# A nanobody against the FimD/PapC C-terminal domain: notes on the interface

The surface covered here is a mostly greasy patch on neighbouring strands and loops, with a few acidic residues at its borders. The target is the FimD/PapC C-terminal domain-containing protein from *Escherichia coli*; FimD and PapC are outer-membrane ushers that help assemble pili. The binder is a nanobody, a single antibody domain that reaches its target mainly through three loops, CDR1 to CDR3. Residues are numbered sequentially along each chain shown.

Target sequence: VNVGNKAIITLIQKNGEPVQFGSVVTLDSENSINSSIVADQGQVYMSGLPEEDTLIAQWGEEASQKCKTNYKLQNKTAKFSELTLQCQ

Starting nanobody: QVQLVESGGGLVQAGDSLRLSCAASGRTDGILLSGWFRQAPGKERERVASIRWSDGATDYADSVKGRFTISRDNAKRTLYLQMNTLKPEDTAVYYCAALEPFTGAYWGQGTQVTVSS

Folding the sequences together gives this model.
Amino acid sequence: VNVGNKAIITLIQKNGEPVQFGSVVTLDSENSINSSIVADQGQVYMSGLPEEDTLIAQWGEEASQKCKTNYKLQNKTAKFSELTLQCQ
Amino acid sequence: QVQLVESGGGLVQAGDSLRLSCAASGRTDGILLSGWFRQAPGKERERVASIRWSDGATDYADSVKGRFTISRDNAKRTLYLQMNTLKPEDTAVYYCAALEPFTGAYWGQGTQVTVSS
């Protein structure tokens, strides 16, 4: 079942800098193919999100070039959620 | 909505060059980024090269800097990736992508690039 939640998520690294423009963002859930790309200032636009999952942002192959964060959306039929998350 | 179709992949030998093309069709209300991404079997999709639409700035993965060049032809609505000095590690399905505000990323179907030693 495709759960179609939409969000703008701002990803901020532990050091306070936004996640790099162009980073690939994926969901950690099994069999998820949902992915997106980080725009300016760490913003990523995602759709088809489950209410809760883990985001993985990656801008390189090394461990220091990846980060993860959990998200949980509002439990409403809101058309759009806005979140700012620390990606560690 | 935007449709993206990649072409130009194939089987080549290490040291060879290839040029990938991505043709865009359909209406768009704005593009934040266009780029090339790749995914090898058993690995996550990774950024190869991107162009920020607002200022034209390009960015490259460290593994391809100096070897790959991204470019675009706005009249043809086509994005290119020139891949020089190919290595077996470059073997992957290469995806063209475009990012729209609020909609998110559009991905093409991918084109296979295989580099044999």

All structures here are models, and the effect of each change was inferred from how a structure predictor rated the interface, not from a measurement. Whether any of these nanobodies binds in reality is unknown.

In the starting model, the binder's L33 (CDR1) lay against the target's F21 and I37, while L99 (CDR3) covered I37 and A39. R52 (CDR2) rested on F21 and formed a salt bridge with D40. F102, at the tip of CDR3, sat among I8, Y45 and F80. From the framework, F37 touched V24 and I37, R47 bonded to the backbone of F21, and W107 met S35 and I37. One blemish was the binder's E46, close to the target's E61, which carries the same charge.

Each candidate below was compared with the reference, meaning the running best at that point.

## CDR2 and CDR3 over the central strands

The first candidate combined S50R in CDR2 with A105G in CDR3. S50 had no lasting contact with the target, while A105 rested on the target's I37. The pair was predicted to bind far worse, so the reference stayed as it was. The model gave no reliable placement for either new residue. A large, charged arginine may have been hard to fit in place of a small serine, though the two changes cannot be separated.

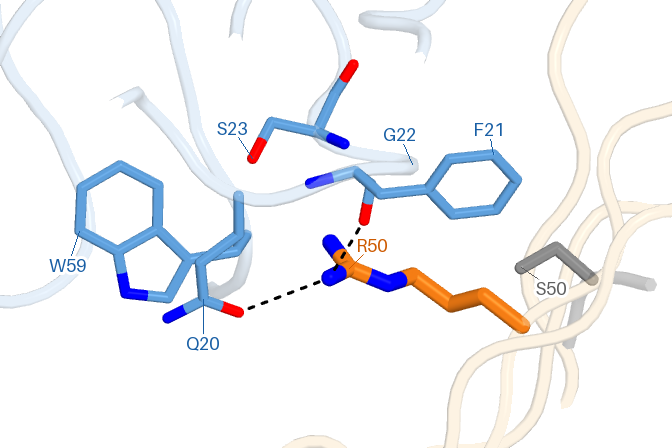
Close-up of S50R, with the old side chain in gray, the new one in orange and the target's Q20, F21, G22, S23 and W59 in blue. These views use one predicted model apiece and draw its polar contacts as dashes; the text counts only contacts that most of the models share.

The next candidate joined L99Y and A105R, both in CDR3. L99 covered the target's I37 and A39, and A105 touched I37. This pair underperformed in silico by a wide margin and was dropped. Again the new contacts could not be read with confidence. Both replacements are bulkier and more polar than the residues they displaced, which probably suits the greasy I37 region poorly.

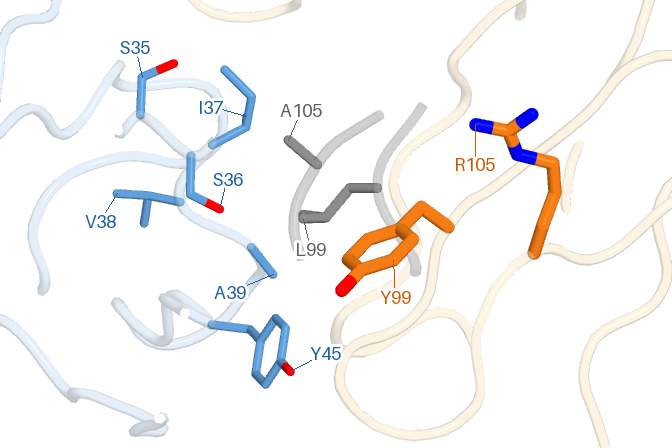
Close-up of L99Y and A105R beside the target's S35, S36, I37, V38, A39 and Y45.

## The CDR1 edge and its neighbours

L32I in CDR1 was tried with D59V in CDR2. L32 made only light contact with the target's F21, A39 and Y45, and D59 made none that lasted. The candidate was predicted to bind better, and both changes were carried into the reference. I32 still only grazed A39, but V59 now rested on F21. Nearby, R47 bonded to the target's Q20 and D62 to its Q65. Swapping a charged side chain for a greasy one near F21 is a plausible source of the gain, although L32I was not tested apart from it.

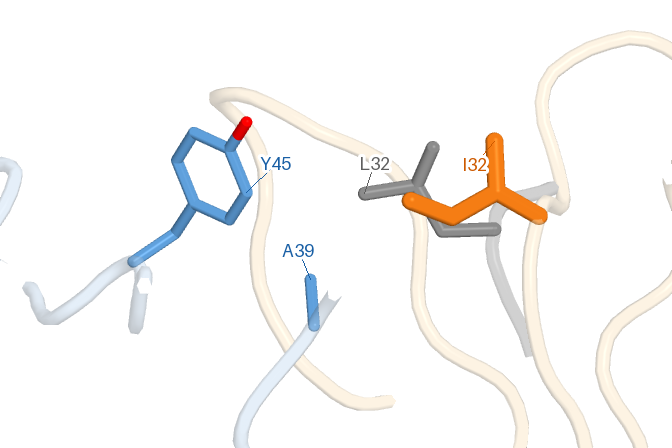
Close-up of L32I near the target's A39 and Y45.

L33Y was then paired with A97W. In the updated reference, L33 lay against the target's F21 and G22, and A97 lightly touched I37. The combination was predicted to be strongly deleterious, and neither change was kept. No trustworthy arrangement emerged for Y33 or W97. Two large aromatic rings replacing smaller side chains may simply have been too much bulk.

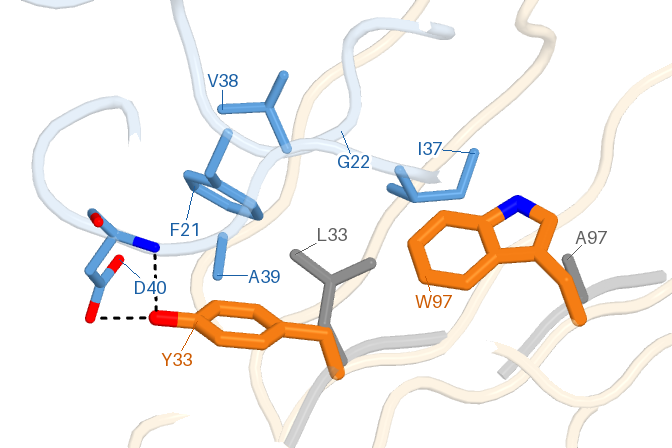
Close-up of L33Y and A97W with the target's F21, G22, I37, V38, A39 and D40.

## The CDR3 tip beside Y45 and F80

Aromatic size was tested with L99F plus F102W. L99 covered the target's A39, and F102 sat against I8, Y45 and F80. In silico the candidate underperformed the reference, which was left unchanged. W102 actually reached further, adding K6, A7 and a bond from its own backbone to S47, while F99 met I37 and Y45. Meanwhile L33 left F21 and G22 for I37 and A39. The larger rings may have bought new contacts by disturbing established ones.

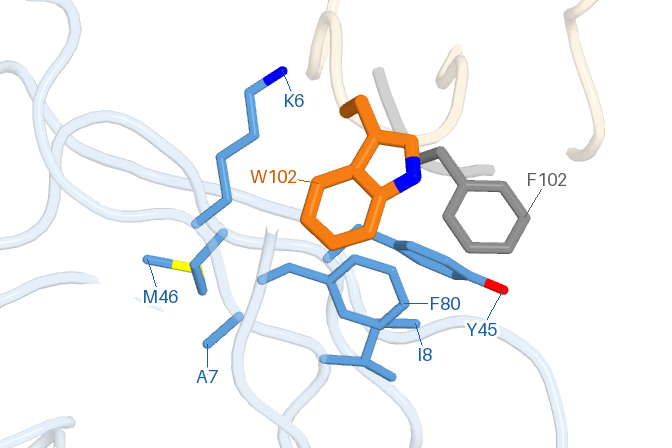
Close-up of F102W among the target's K6, A7, I8, Y45, M46 and F80.

At the same tip, F102R was combined with T103V. F102 still touched the target's I8, Y45 and F80; T103 had no firm contact. This candidate outperformed the reference in silico, and both changes were carried forward. R102 kept only Y45 of the three, and V103 brushed the same residue. Fewer contacts accompanied a better prediction, so contact alone does not explain it; perhaps a charged side chain is more at ease than phenylalanine at a partly exposed edge.

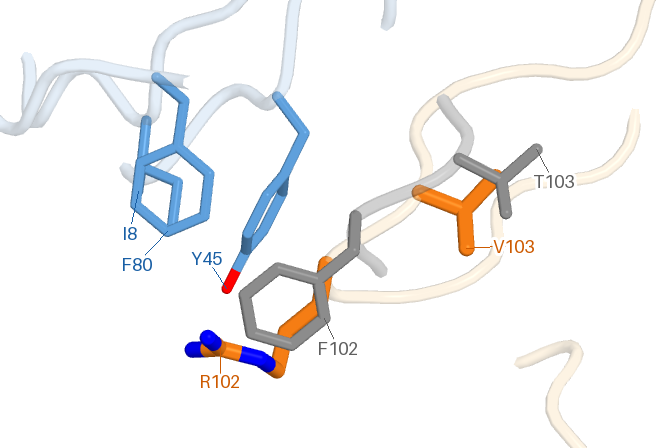
Close-up of F102R and T103V near the target's I8, Y45 and F80.

L99T and R102K came next. L99 covered the target's I37 and A39, and R102 rested on Y45. The pair was predicted to bind worse and was set aside. T99 made only slight contact with I37, while K102 moved to F80. Since lysine keeps the positive charge, the smaller, more polar threonine is a likely contributor, but the pairing leaves the blame unsettled.

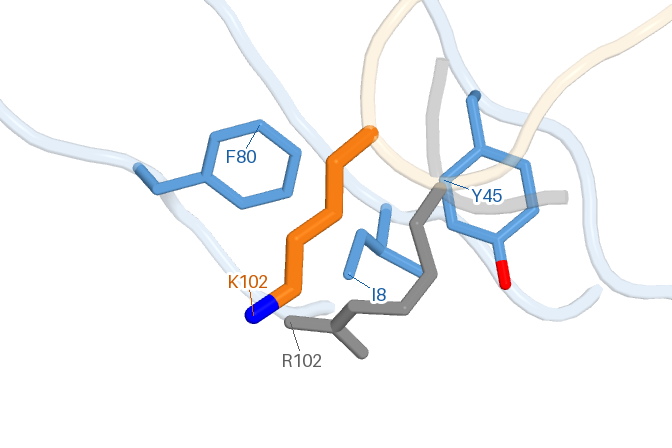
Close-up of R102K beside the target's I8, Y45 and F80.

## R52 and L99 around F21 and A39

R52S was tested alone. The arginine, in CDR2, lay along the target's F21. Its replacement was predicted to be highly deleterious, and R52 was retained. S52 only grazed F21, and L99 lost its contact with I37 even as L33 gained one there. Serine is much shorter than arginine and uncharged, so it probably cannot cover the same ground.

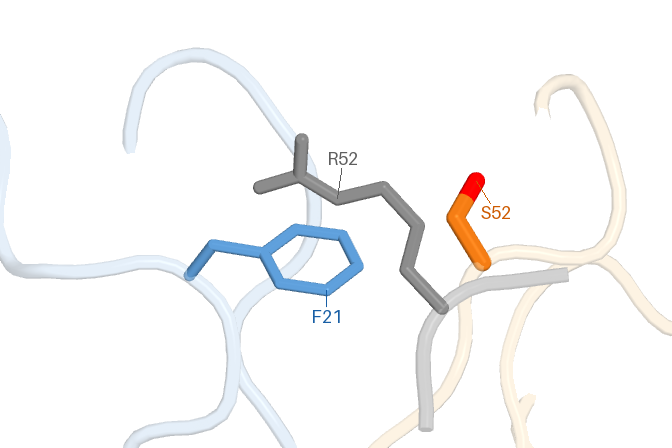
Close-up of R52S facing the target's F21.

L99D, also on its own, put a negative charge where leucine had covered the target's I37 and A39. The prediction was far worse binding, and the leucine stayed. D99 kept only a faint touch on I37, and L33 came away from F21. New contacts from R52 and S54 to D40 did not make up for this. A charged group is likely to be costly against such greasy neighbours.

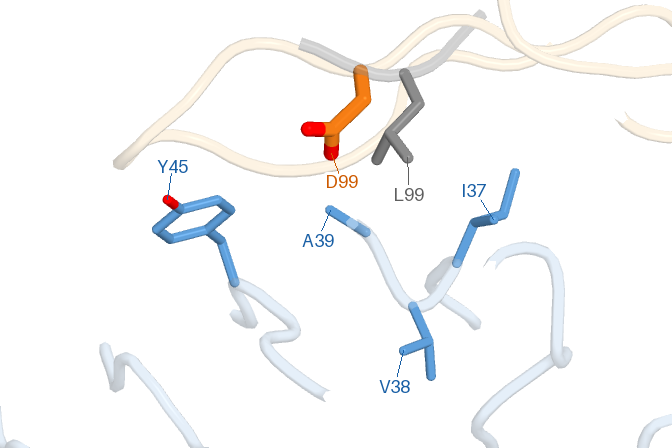
Close-up of L99D with the target's I37, V38, A39 and Y45.

The following candidate, I32L plus R102F, put the starting residues back at both positions. I32 had been lightly touching the target's F21, A39 and D40, and R102 sat on Y45. It was predicted to bind worse than the reference, which therefore kept I32 and R102. F102 recovered I8, Y45 and F80, yet L33 lost F21 and L99 lost I37. The regained contacts at the tip may not have paid for those lost nearer the centre.

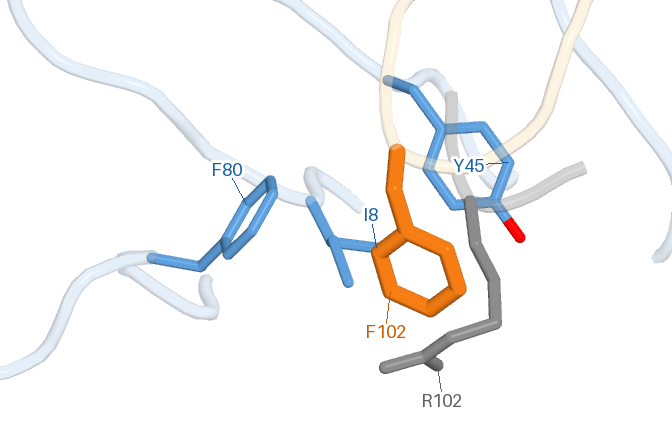
Close-up of R102F near the target's I8, Y45 and F80.

I32L appeared again, now with R52E. I32 made the same light contacts as before, and R52 lay on the target's F21. The candidate fell far below the reference in silico, so neither change was adopted. The whole binder settled differently: L32 lost steady contact and L33 left F21, though E52 still touched F21. Reversing the charge at position 52, near the target's acidic D40, is a reasonable suspect.

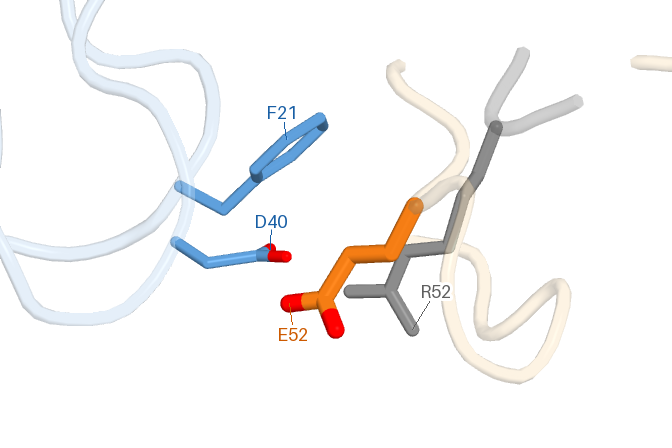
Close-up of R52E near the target's F21 and D40.

## The CDR2 rim and the greasy centre

A57S was a single small change in CDR2, at a position with no lasting target contact. It was predicted to be beneficial and joined the reference. S57 did not touch the target either. The one gain was elsewhere, where the R47 side chain bonded to the backbone of the target's G22. The contacts show no direct cause, so any effect of the serine was probably indirect.

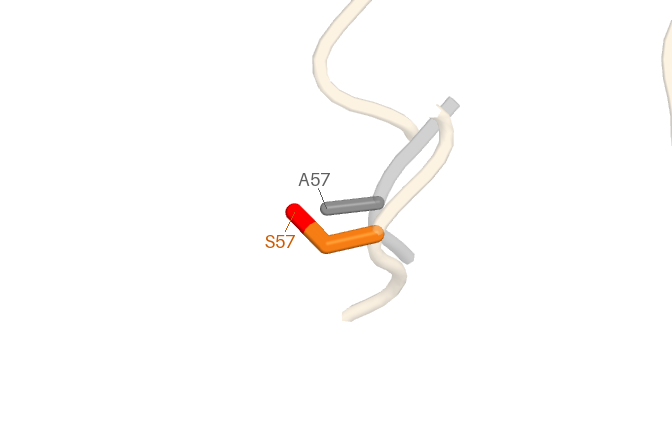
Close-up of A57S, where no target residue is close enough to be drawn.

L33I and L99V tested branched side chains at two central positions together. L33 rested on the target's F21, and L99 on I37 and A39. The result was predicted to be deleterious, and both leucines remained. I33 touched F21 and I37, while V99 touched I37 and Y45 but lost A39. R47 also gave up its bond to the backbone of F21. Valine is smaller than leucine and may have filled the space at 99 less well, though the contacts give no clear verdict.

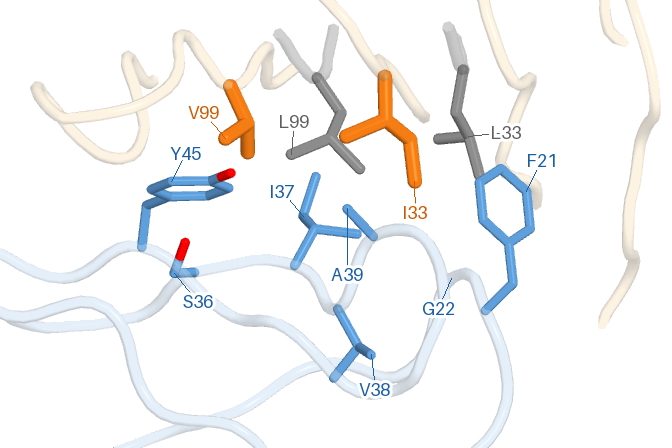
Close-up of L33I and L99V with the target's F21, G22, S36, I37, V38, A39 and Y45.

I32Y was paired with L99P. I32 now lay against the target's F21, and L99 still covered I37 and A39. The candidate was predicted to bind worse and was not carried on. The binder shifted: Y32 had no stable contact, P99 reached only Y45, and both L33 and R102 lost their partners. Proline is rigid and smaller than leucine, which may have upset the loop, but tyrosine could share the responsibility.

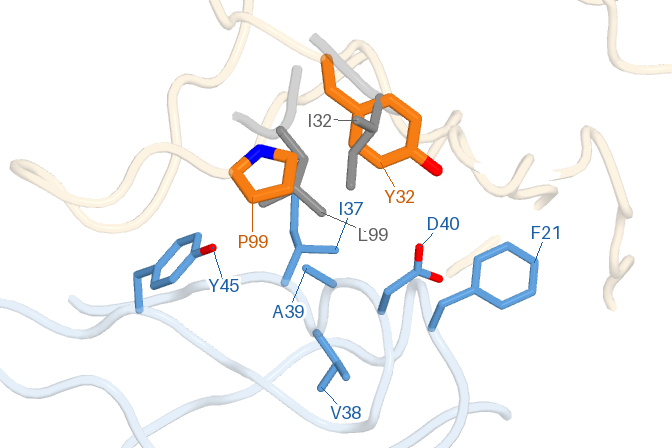
Close-up of I32Y and L99P beside the target's F21, I37, V38, A39, D40 and Y45.

## The CDR3 base and the F21 patch

P101F and A105P changed two more CDR3 positions. P101 only grazed the target's Y45, and A105 rested on I37. Together they were predicted to bind better, and both entered the reference. F101 touched Y45 as lightly as before, whereas P105 covered S36 as well as I37. I32 also gained A39, and L33 regained I37. The slightly larger, nonpolar proline may suit this spot, but the pair was never split.

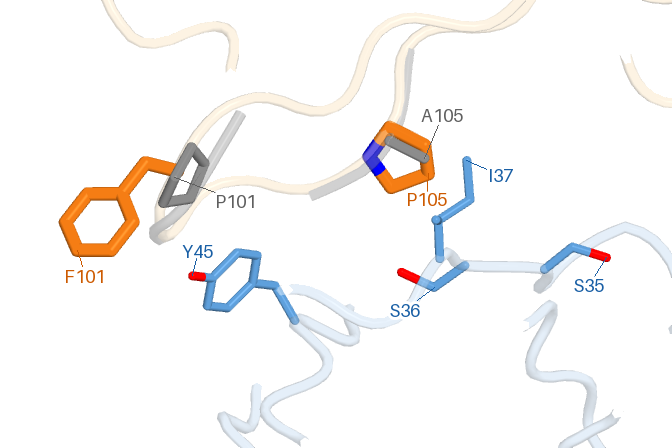
Close-up of P101F and A105P with the target's S35, S36, I37 and Y45.

L33V was then tested alone, at a position resting on the target's F21 and I37. It was predicted to be neutral, and L33 was kept. V33 held F21 and exchanged I37 for A39. S50 gained contact with G22, while I32 lost both F21 and A39. With gains and losses on each side, a small greasy residue seems to serve about as well as leucine here.

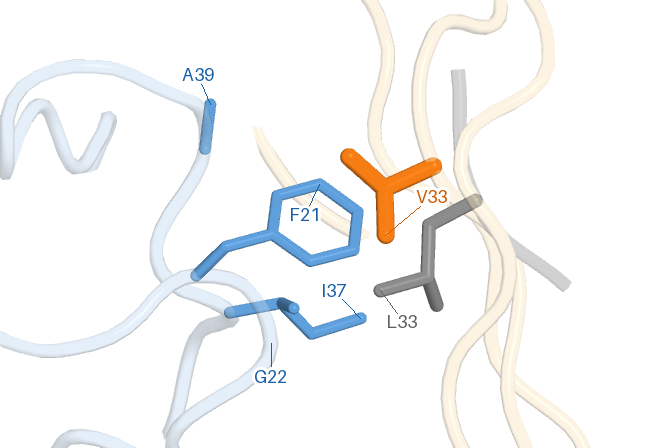
Close-up of L33V near the target's F21, G22, I37 and A39.

L99M and R102V followed. L99 covered the target's I37 and A39; R102 rested on Y45 and also bonded to it through its own backbone. The pair was predicted to bind far worse and was rejected. M99 made only loose contact with S36, I37 and Y45, and V102 kept Y45 without the backbone bond. Losing the charge at 102 may have mattered, but methionine's weaker contact is an equally open explanation.

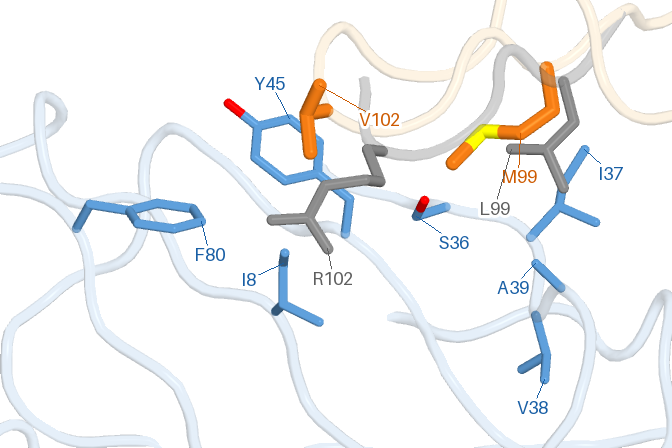
Close-up of L99M and R102V among the target's I8, S36, I37, V38, A39, Y45 and F80.

L33F was combined with E100S. L33 sat on the target's F21 and I37, and E100 lightly met Y45. This candidate was heavily outperformed by the reference in silico, so both original residues stayed. F33 added G22 to its contacts, but I32 lost F21 and A39, and S100 touched nothing steadily. The bulkier ring may have crowded out its neighbour.

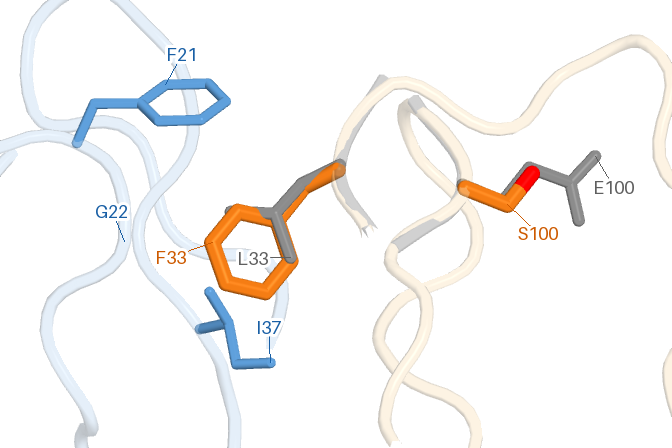
Close-up of L33F and E100S near the target's F21, G22 and I37.

L33V returned, this time with R52V. L33 rested on F21 and I37, while R52 covered F21 and formed a salt bridge with D40. The double change was predicted to be far worse, and neither part was taken up. No dependable contacts could be assigned to the new residues. Because L33V alone had been neutral against this same reference, the loss points to R52V, either by itself or in combination. Valine cannot supply arginine's charge opposite D40.

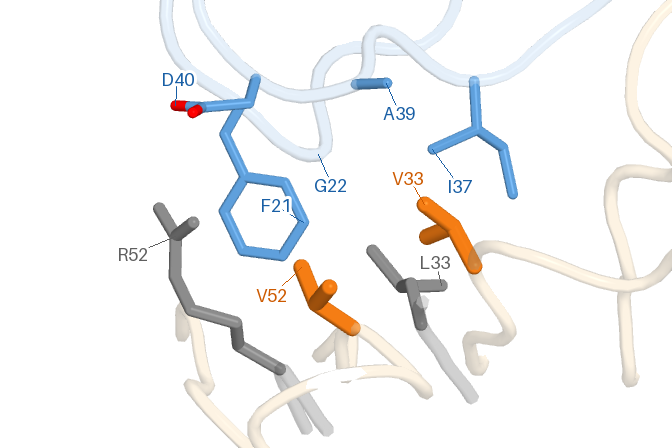
Close-up of L33V and R52V with the target's F21, G22, I37, A39 and D40.

## The assembled interface

The reference left standing was the best design overall. It carried L32I, A57S, D59V, P101F, F102R, T103V and A105P, and was predicted to bind far better than the starting nanobody.

Final nanobody: QVQLVESGGGLVQAGDSLRLSCAASGRTDGIILSGWFRQAPGKERERVASIRWSDGSTVYADSVKGRFTISRDNAKRTLYLQMNTLKPEDTAVYYCAALEFRVGPYWGQGTQVTVSS

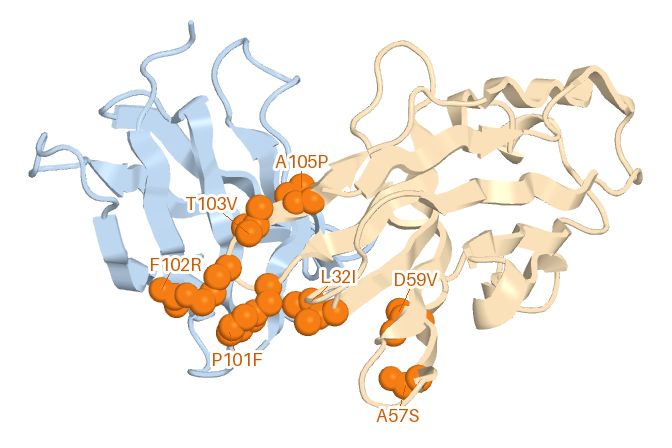
The whole final complex, with the target in pale blue, the binder in pale orange and the side chains that differ from the start as orange spheres.

## What this surface wants from a binder

The predictions favor a greasy centre over the target's F21, I37 and A39. Binder position 99 favored leucine: every replacement came with a worse prediction, but only aspartate was tested alone, so the case against charge is the firmest. Position 33 tolerated valine as well as leucine, while the candidates carrying tyrosine or phenylalanine there fared far worse, each alongside another change.

At position 52, the predictions favor arginine, which can cover F21 and pair with the acidic D40. Serine alone was far worse, and glutamate and valine also failed in company. Short, uncharged or negative side chains are best avoided there.

At the CDR3 edge, arginine at 102 was favored beside Y45, with the caution that every test there involved a partner. Covering more of I8 and F80 with an aromatic ring did not bring a better prediction. Proline at 105 looked suitable against S36 and I37, again only as part of a pair, while glycine and arginine appeared in candidates that did far worse.

Around this core, isoleucine at 32 and valine at 59 were favored together, and serine at 57 was favored without touching the target. The framework residues F37, R47 and W107 contributed contacts throughout but were never varied, so their best side chains remain open. So does E46, still close to the target's like-charged E61.